A tryptophan sits in a loop of our target, a myelin-associated glycoprotein-like protein from the cichlid fish subfamily Pseudocrenilabrinae. Its broad indole ring belongs to a site that mixes hydrophobic and charged side chains, and our binder for that site is a 122-residue nanobody.

Target sequence: MSFVTVQSVNIMTGIMLLSLLFIPKPSTACPEYSDLFITAPTEMEALSGSCLQIPCSFSAAGPVKFDIRRAVFGVWIKNHSNVNKFPNNEISNSSGTVNIYPMKITGNLKEKNCTTLFSNLTTTYTNTYYFRIMNWPFRATAACDPLKIKIK

Starting nanobody: EVQLQASGGGFVQPGGSLRLSCAASGSGFSDYSIGWFRQAPGKEREFVSAIDSEDGGGSYYADSVKGRFTISRDNSKNTVYLQMNSLRAEDTATYYCAPFGSDRYPYSPKYWGQGTQVTVSS

Predicted complex (target, then binder):
């Protein structure tokens, strides 16, 4: 009982724990290396019908450098951080080509300020959000820094 | 999912030339931006050059290689090339190619695969 049962339980428990860690956020798990980090509240609450200002700054890392001499665009992503796998999760960008959610970046991205105004809140916007920078050849999502917003 | 393999390294004298290849297998090659990176022993891995997808913004070069290196891609062969001219001793490194700027391929060094060695020496 102790050898086989314990080994079987530990193996199955380990598999289940690894599966639970991957299943809840397999495509959004925090990578060992990240090229973008934000400083922002980790959780925020707001009332339906109001606005929410999200204080936000970012820092870039990695072998490709963020460079203000190039065009800089900011992107908000809902739910899962992998926008390539889930392209409909891009809900707003600073170029104006995506405006699904009323999240407008009011900060100056060249000053690494991603402060954002989220307007006309409704409970359907309750979600987890991720921030992404596009500054070719630098492109990165801050997948280790989710922002949870609850609208009540 | 794309798999990338760098090749074409070798020994060359200063002033010489080499052409590196980054061959892809799997699907979706034309949708990926591809970057070349290099790492000398005891140094951080550094960016060399990148080429955007076929609908993208062209090529970009690190200042240390501008005018000497040319990146290109041939989507019919699922391959990206790095033509390296006027090579210098400081270009000696292991060269890696990787999918560039994609959330699907984290920048972790362990996901960049095998590199190809370039040695520039008399």
């Amino acid at each position: 009982m102790s050898f086989v049962t314990v080994q079987s339980v530990n193996i199955m428990t380990g598999i289940m724990l690894l599966s639970l860690l991957f299943i809840p956020k397999p495509s959004t798990a925090c990578p060992e290396y990240s090229d973008l980090f934000i400083t922002a509240p980790t959780e925020m609450e707001a009332l339906s019908g109001s606005c929410l200002q999200i204080p936000c700054s970012f820092s870039a890392a990695g072998p490709v450098k963020f460079d203000i001499r190039r065009a800089v665009f900011g992107v908000w992503i809902k739910n899962h951080s992998n926008v390539n796998k889930f392209p409909n999760n891009e809900i707003s960008n600073s170029s104006g080509t995506v405006n699904i959610y009323p999240m407008k970046i009011t900060g100056n991205l060249k000053e690494k300020n991603c402060t954002t105004l989220f307007s006309n809140l409704t409970t359907t916007y309750t979600n987890t959000y991720y921030f992404r920078i596009m500054n070719w050849p630098f492109r990165a999502t801050a997948a280790c820094d989710p922002l949870k917003i609850k609208i009540k | 999912e794309v798999q990338l393999q760098a090749s074409g390294g070798g020994f060359v004298q200063p002033g010489g030339s080499l052409r590196l290849s980054c061959a892809a297998s799997g699907s979706g090659f034309s949708d990926y931006s591809i970057g070349w990176f290099r790492q000398a022993p005891g140094k951080e891995r550094e960016f060399v050059s990148a080429i955007d997808s076929e609908d993208g913004g062209g090529s970009y070069y690190a200042d240390s290689v501008k005018g000497r290196f040319t990146i290109s891609r041939d989507n019919s062969k699922n391959t990206v090339y790095l033509q390296m001219n006027s090579l210098r001793a400081e270009d000696t490194a292991t060269y890696y190619c990787a999918p560039f700027g994609s959330d699907r391929y984290p920048y972790s060094p362990k996901y960049w695969g095998q590199g190809t060695q370039v040695t520039v020496s008399s």

Every structure and binding outcome here is a computer model's prediction, with nothing measured at the bench. Numbering runs sequentially along each chain and follows no antibody scheme. Each variant is built from the running best, initially the starting nanobody, and compared with it.

In the binder's CDR2 loop, Asp52 rests against target Trp136 and forms a salt bridge with target Arg139. What does D52N do to the interaction?

Prediction: It loosens the interaction. Asn52 still touches Trp136, but the salt bridge is gone. Asparagine is nearly the same size as aspartate, so the missing negative charge is the likely cause.

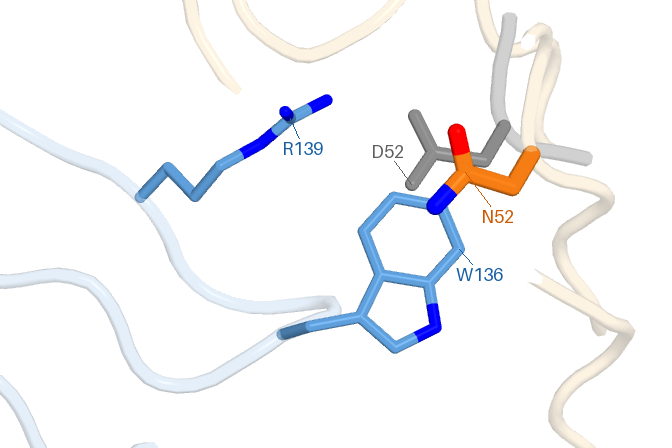
D52N beside target Trp136 and Arg139, with the old side chain gray, the new one orange and target residues blue. These views use one predicted model apiece and draw its polar contacts as dashes; a bond that most other predictions lack is treated as absent in the text.

Phe100, in the binder's CDR3, lies against target Val64, Trp136 and Pro137. If F100I were the only difference, would binding remain the same?

Prediction: No, modelled binding increases, and F100I is carried forward. Ile100 keeps Val64 and Trp136 while letting go of Pro137. Elsewhere, binder Tyr60 reaches target Trp136, and binder Tyr107 reaches target Pro63. A smaller hydrophobic residue may let the surrounding surfaces settle closer.

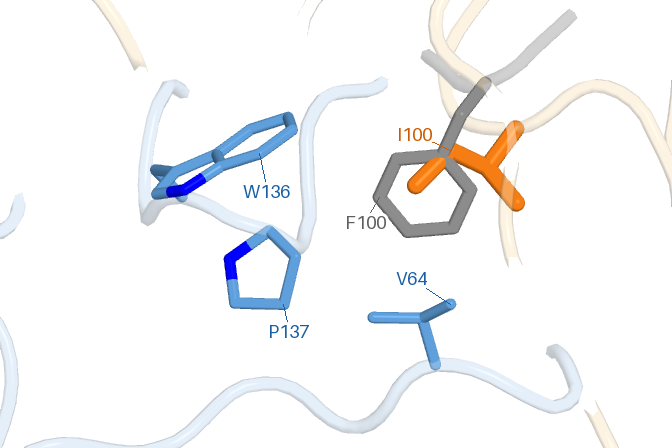
F100I among target Val64, Trp136 and Pro137.

The binder's Ser33, in CDR1, also meets target Trp136. Does S33L weaken the interaction?

Prediction: Yes, severely. No reliable bound arrangement emerges, so there are no new contacts to inspect. Leucine may simply need more room than the space beside the indole offers.

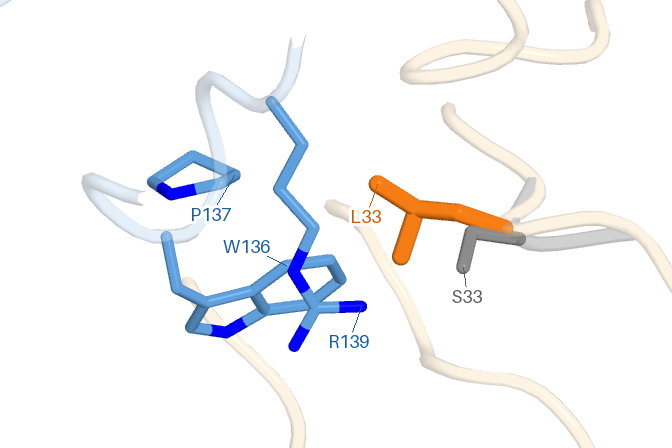
S33L overlaid on the earlier design's pose, near target Trp136, Pro137 and Arg139.

Binder Asp52 contacts target Trp136 and Arg139, while CDR3's Tyr107 leans on target Asp35 and Pro63. Is D52F with Y107M an improvement or a regression?

Prediction: A large regression, with the nanobody's placement left uncertain. Phenylalanine adds bulk and cannot form the salt bridge, which makes it a plausible culprit, but the two mutations cannot be judged separately.

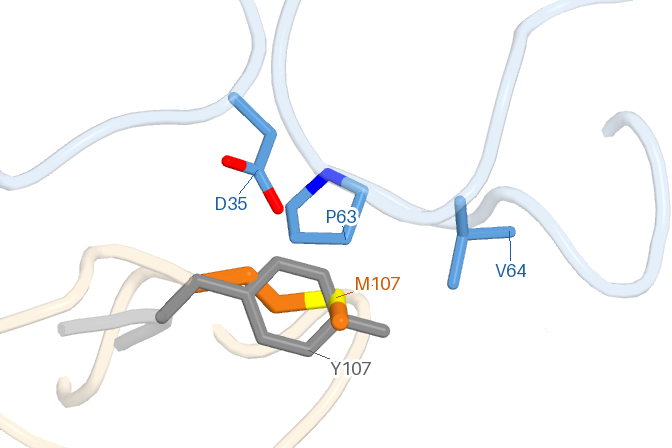
Y107M with target Asp35, Pro63 and Val64.

Gly58 in the binder's CDR2 only grazes target Trp136, and Pro106 in CDR3 sits against target Pro31. Where does G58P with P106R stand relative to the running best?

Prediction: Behind it. Pro58 makes fuller contact with Trp136, while Arg106 finds no lasting partner. Adding one proline and removing another changes the flexibility of both loops, and either change could be responsible.

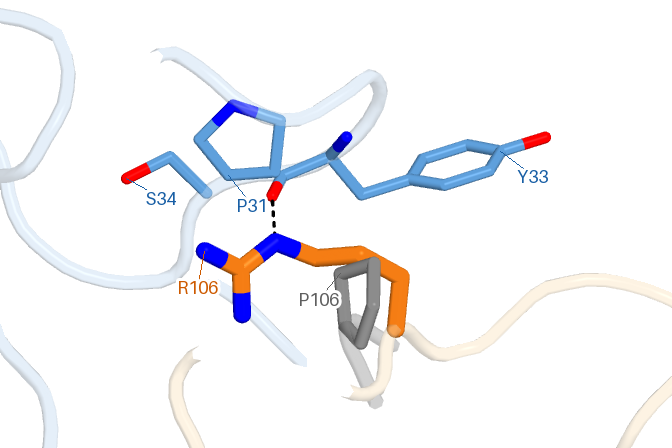
P106R near target Pro31, Tyr33 and Ser34.

In the running best, CDR3's Ser102 just brushes target Asn84. What does S102R do to the interaction?

Prediction: It loosens it. Arg102 lies against Asn84, but binder Ile100 loses touch with target Trp136. Accommodating the long side chain may pull CDR3 away from a more useful contact.

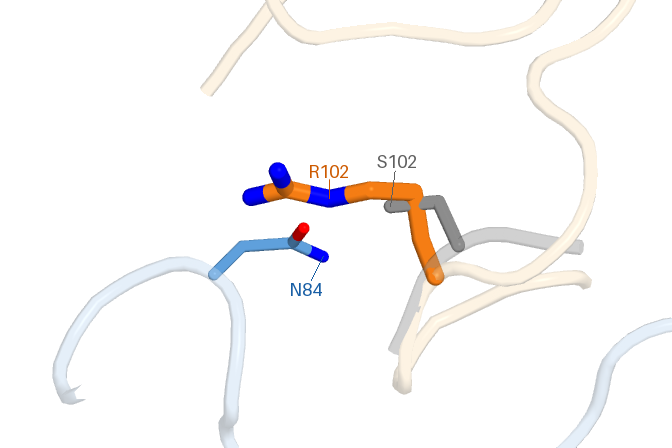
S102R next to target Asn84.

Consider G58W with P106S, replacing the binder glycine at the edge of target Trp136 and the binder proline against target Pro31. With only those differences, would binding remain the same?

Prediction: No, computed binding falls sharply, and the complex has no dependable geometry. Tryptophan may crowd CDR2, or serine may leave CDR3 too flexible. This pair cannot distinguish those explanations.

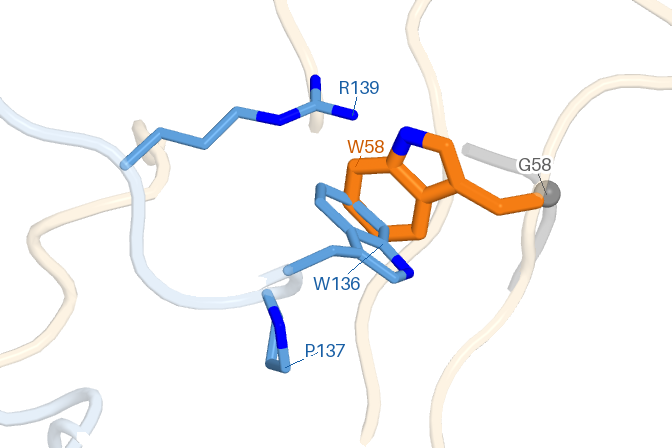
G58W overlaid on the earlier design's pose, near target Trp136, Pro137 and Arg139.

The binder's Ser59, in CDR2, has only glancing contact with target Trp136. Does S59M weaken the interaction?

Prediction: No, the interaction is essentially unaffected, and the running best keeps its serine. Met59 is just as peripheral, which probably explains the tolerance. Binder Tyr60 slips off Trp136 at no evident cost.

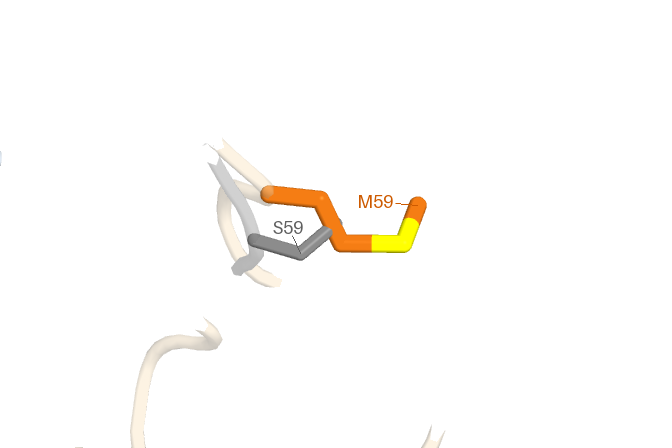
A close-up of the binder's S59M mutation.

Binder Tyr107 rests on target Asp35 and Pro63 without hydrogen bonding to either. Is Y107N an improvement or a regression?

Prediction: An improvement, so Y107N joins F100I in the running best. Asn107 keeps both neighbours and hydrogen bonds to Asp35 through its backbone and side chain. A compact amide seems to suit this carboxylate better than a large aromatic ring does.

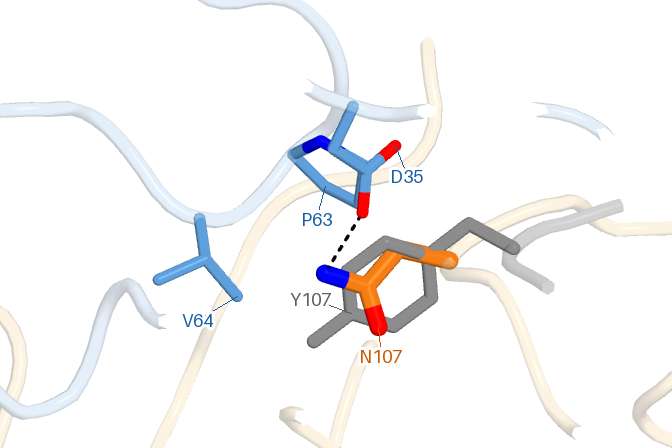
Y107N with target Asp35, Pro63 and Val64.

Binder Ser33 still touches target Trp136, and binder Pro106 now lies against Tyr33, in a target helix. Where does S33A with P106R stand relative to the running best?

Prediction: Ahead, and both mutations are kept. Binder Ala33 stays against Trp136, while Arg106 forms a salt bridge with target Asp35. Binder Tyr32, Ile100 and Asn107 pick up target Asn84, Arg139 and Tyr33, respectively, and binder Trp112 leaves target Pro63.

Alanine's methyl group plausibly suits the indole, and arginine complements the acid, but neither can take sole credit. P106R also appeared in a losing variant, alongside G58P and before Y107N, so its company may matter.

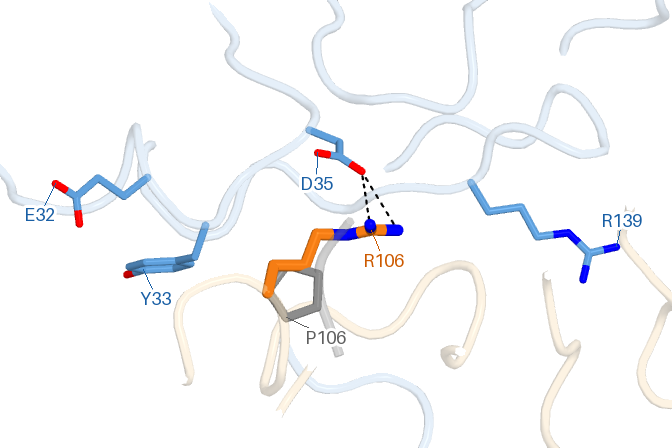
P106R with target Glu32, Tyr33, Asp35 and Arg139.

Ala50 in the binder's CDR2 nestles against target Trp136, while binder Ser102 skims target Asn84. What does A50M with S102Q do to the interaction?

Prediction: It loosens the interaction greatly, leaving no trustworthy bound structure. Both side chains grow. Crowding at Trp136 is a reasonable guess, though glutamine could also disturb CDR3.

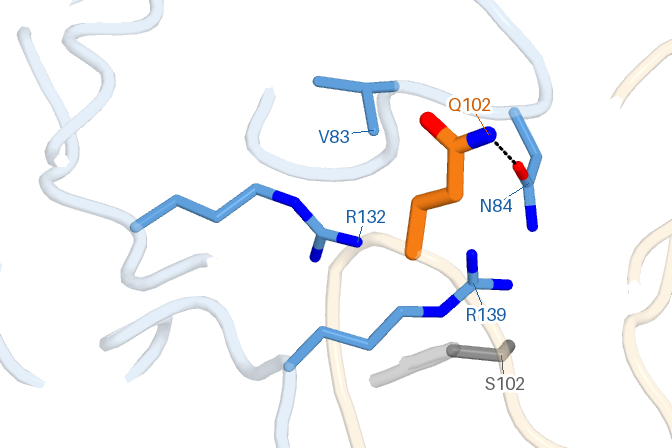
S102Q near target Val83, Asn84, Arg132 and Arg139.

The binder's Ile51, in CDR2, hardly reaches target Trp136, and its Ile100 now rests mainly on target Arg139. If I51T and I100L were the only differences, would binding remain the same?

Prediction: No, it is expected to decrease. Thr51 stays marginal, Leu100 trades Arg139 for Trp136, and binder Arg106 gains target Pro63. These contacts do not clearly explain the loss. Leucine's different branching could matter, as could threonine's effect on the nanobody's own packing.

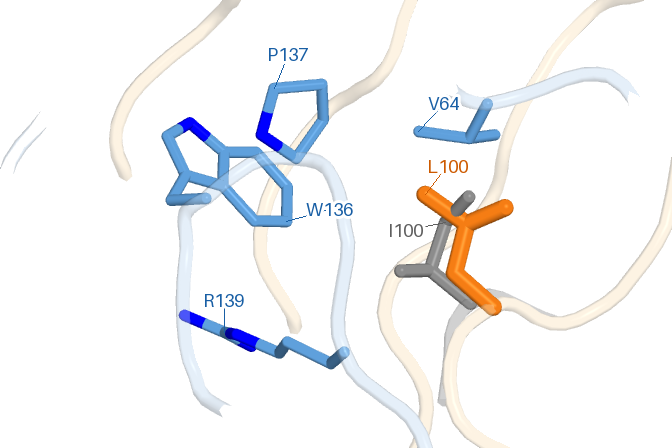
I100L among target Val64, Trp136, Pro137 and Arg139.

I100Q puts a polar amide where the binder's isoleucine meets target Arg139. Does it weaken the interaction?

Prediction: Yes, it does. Gln100 hydrogen bonds to the backbone of target Pro137 but gives up the packing against Arg139. An amide must shed water to enter an interface, and the new bond probably does not repay that cost.

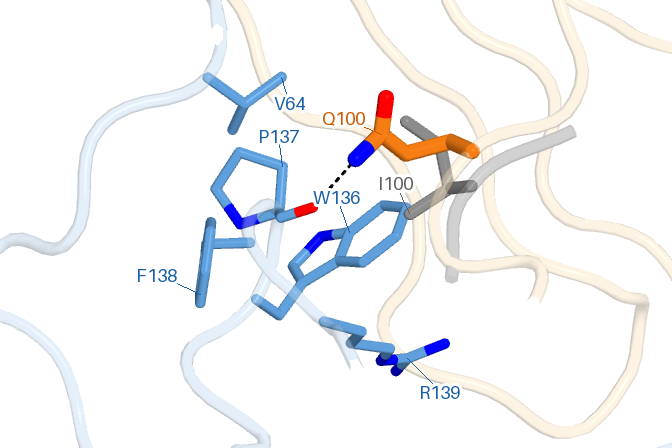
I100Q with target Val64, Trp136, Pro137, Phe138 and Arg139.

Binder Arg106 lies against target Asp35 and pairs with its charge. Is R106K an improvement or a regression?

Prediction: Neither. It performs on par, and arginine stays. Lys106 settles against target Tyr33 without the salt bridge, while binder Glu1 gains a hydrogen bond to target Asn82. Those contacts may compensate, or a positive charge near target Glu32 and Asp35 may be enough.

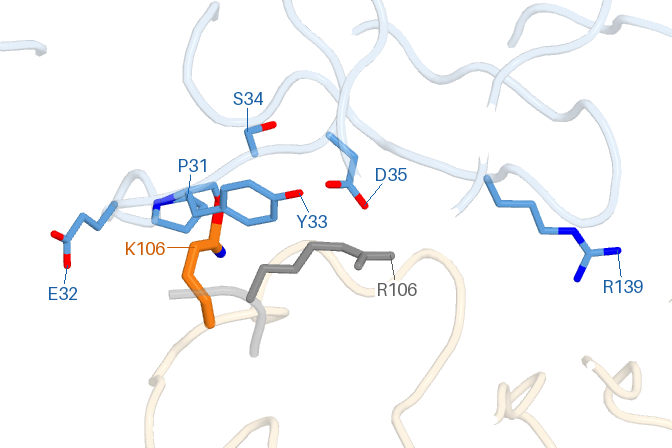
R106K near target Glu32, Tyr33, Asp35 and their neighbours.

R106I swaps the same binder arginine, the partner of target Asp35, for a branched hydrocarbon. Where does this variant stand relative to the running best?

Prediction: Behind it. Ile106 touches Asp35 but cannot form a salt bridge, and binder Ile100 loses target Arg139. Binder Asp103 gains a hydrogen bond to target Asn82 and binder Ser108 meets target Tyr33, apparently too little to make up for the missing charge.

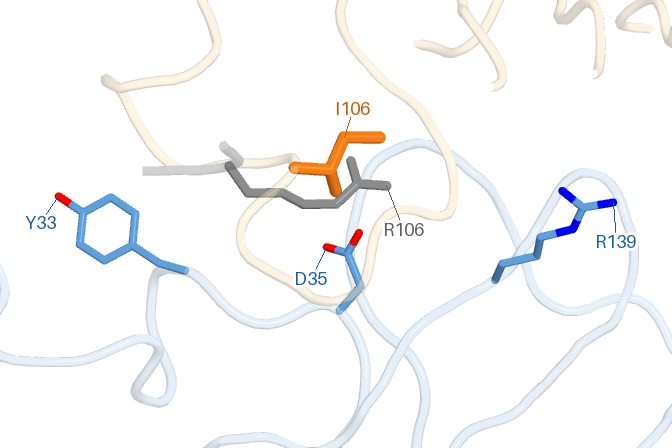
R106I with target Tyr33, Asp35 and Arg139.

Binder Gly58 remains on the fringe of target Trp136, with binder Ile100 against target Arg139. What does G58Y with I100D do to the interaction?

Prediction: It loosens the interaction drastically. Asp100 does form a salt bridge with Arg139, while Tyr58 scarcely engages Trp136. But the nanobody shifts: its Tyr32 leaves target Asn84, and its Gly101 loses a backbone hydrogen bond to target Arg132. Either a charge in largely hydrophobic surroundings or the loss of a flexible glycine could drive that movement.

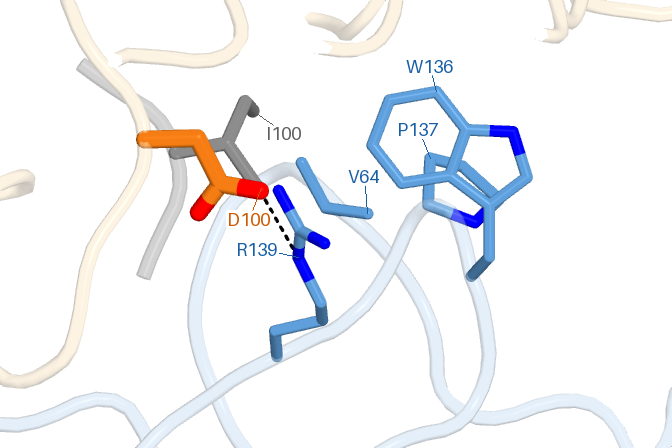
I100D among target Val64, Trp136, Pro137 and Arg139.

R106Y puts a neutral aromatic ring in place of the binder arginine paired with target Asp35. If that were the only difference, would binding remain the same?

Prediction: No, modelled binding decreases. Tyr106 makes no consistent contact with the target. Alongside the lysine and isoleucine variants, this suggests that positive charge matters more here than bulk.

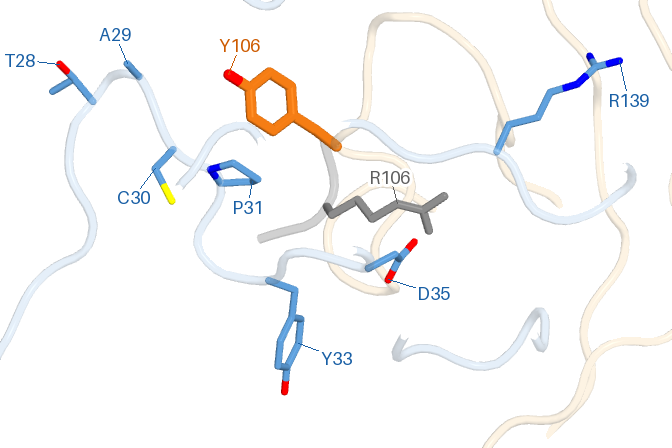
R106Y near target Pro31, Tyr33, Asp35 and their neighbours.

Binder Asp52 still sits against target Trp136 and pairs with target Arg139. Does D52I weaken the interaction?

Prediction: Yes, by a wide margin, and the nanobody can no longer be placed with confidence. Asparagine suggested that losing the charge is costly. Isoleucine also removes the polarity and adds a branch near the backbone, which may explain the larger penalty.

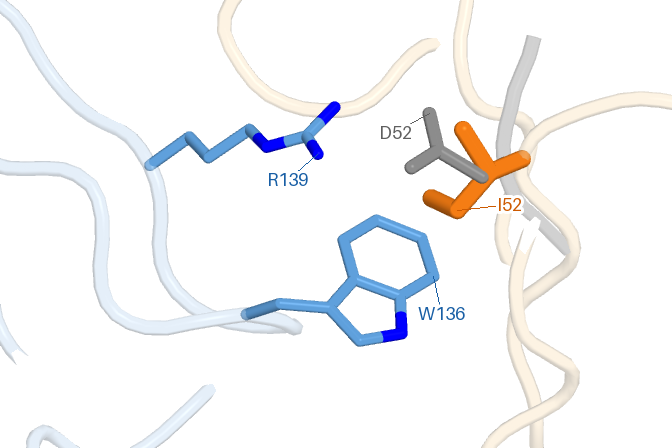
D52I overlaid on the earlier design's pose, beside target Trp136 and Arg139.

The best design overall carries S33A, F100I, P106R and Y107N. It is predicted to bind far better than the starting nanobody, and its interface is modelled with confidence.

Final sequence: EVQLQASGGGFVQPGGSLRLSCAASGSGFSDYAIGWFRQAPGKEREFVSAIDSEDGGGSYYADSVKGRFTISRDNSKNTVYLQMNSLRAEDTATYYCAPIGSDRYRNSPKYWGQGTQVTVSS

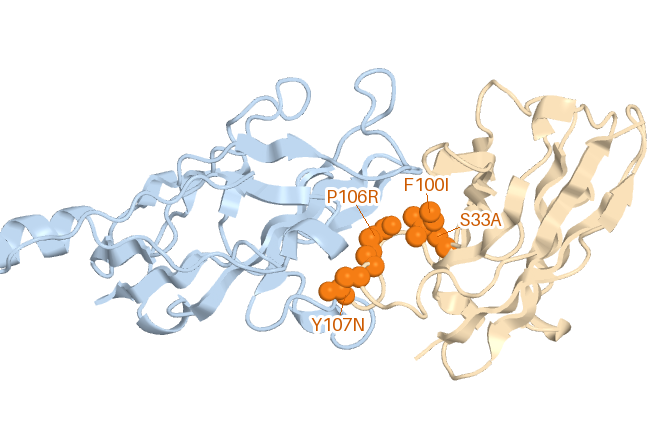
The whole final complex, with the target pale blue, the binder pale orange and side chains that differ from the start as orange spheres.

What does this target want from a binder? Around its Trp136, the predictions favor small side chains at binder positions 33 and 50, both alanine here, and an aspartate at 52 to pair with target Arg139. The binder's framework residues Phe37, Phe47 and Tyr60 together cover target Pro63, Val64, Arg70 and Pro137, though no variant tests them.

In CDR3, the predictions favor a medium-sized hydrophobic residue at 100, with isoleucine the best of those tried, and the backbone of Gly101 within reach of target Arg132. Facing the target's acidic stretch from Glu32 to Asp35, they favor arginine or lysine at binder position 106 and a compact, polar asparagine at 107. That asparagine first bonds to Asp35 but ends up against target Glu32 and Tyr33, so its exact partners seem adaptable.

The predictions argue against crowding target Trp136, neutralizing binder positions 52 or 106, making 100 polar, or lengthening 102. Binder Gly58 is also safer left alone, although it is only ever replaced alongside another mutation. A new hydrogen bond or salt bridge is worth judging by what happens to the rest of the interface, since variants here gain one and still lose predicted binding.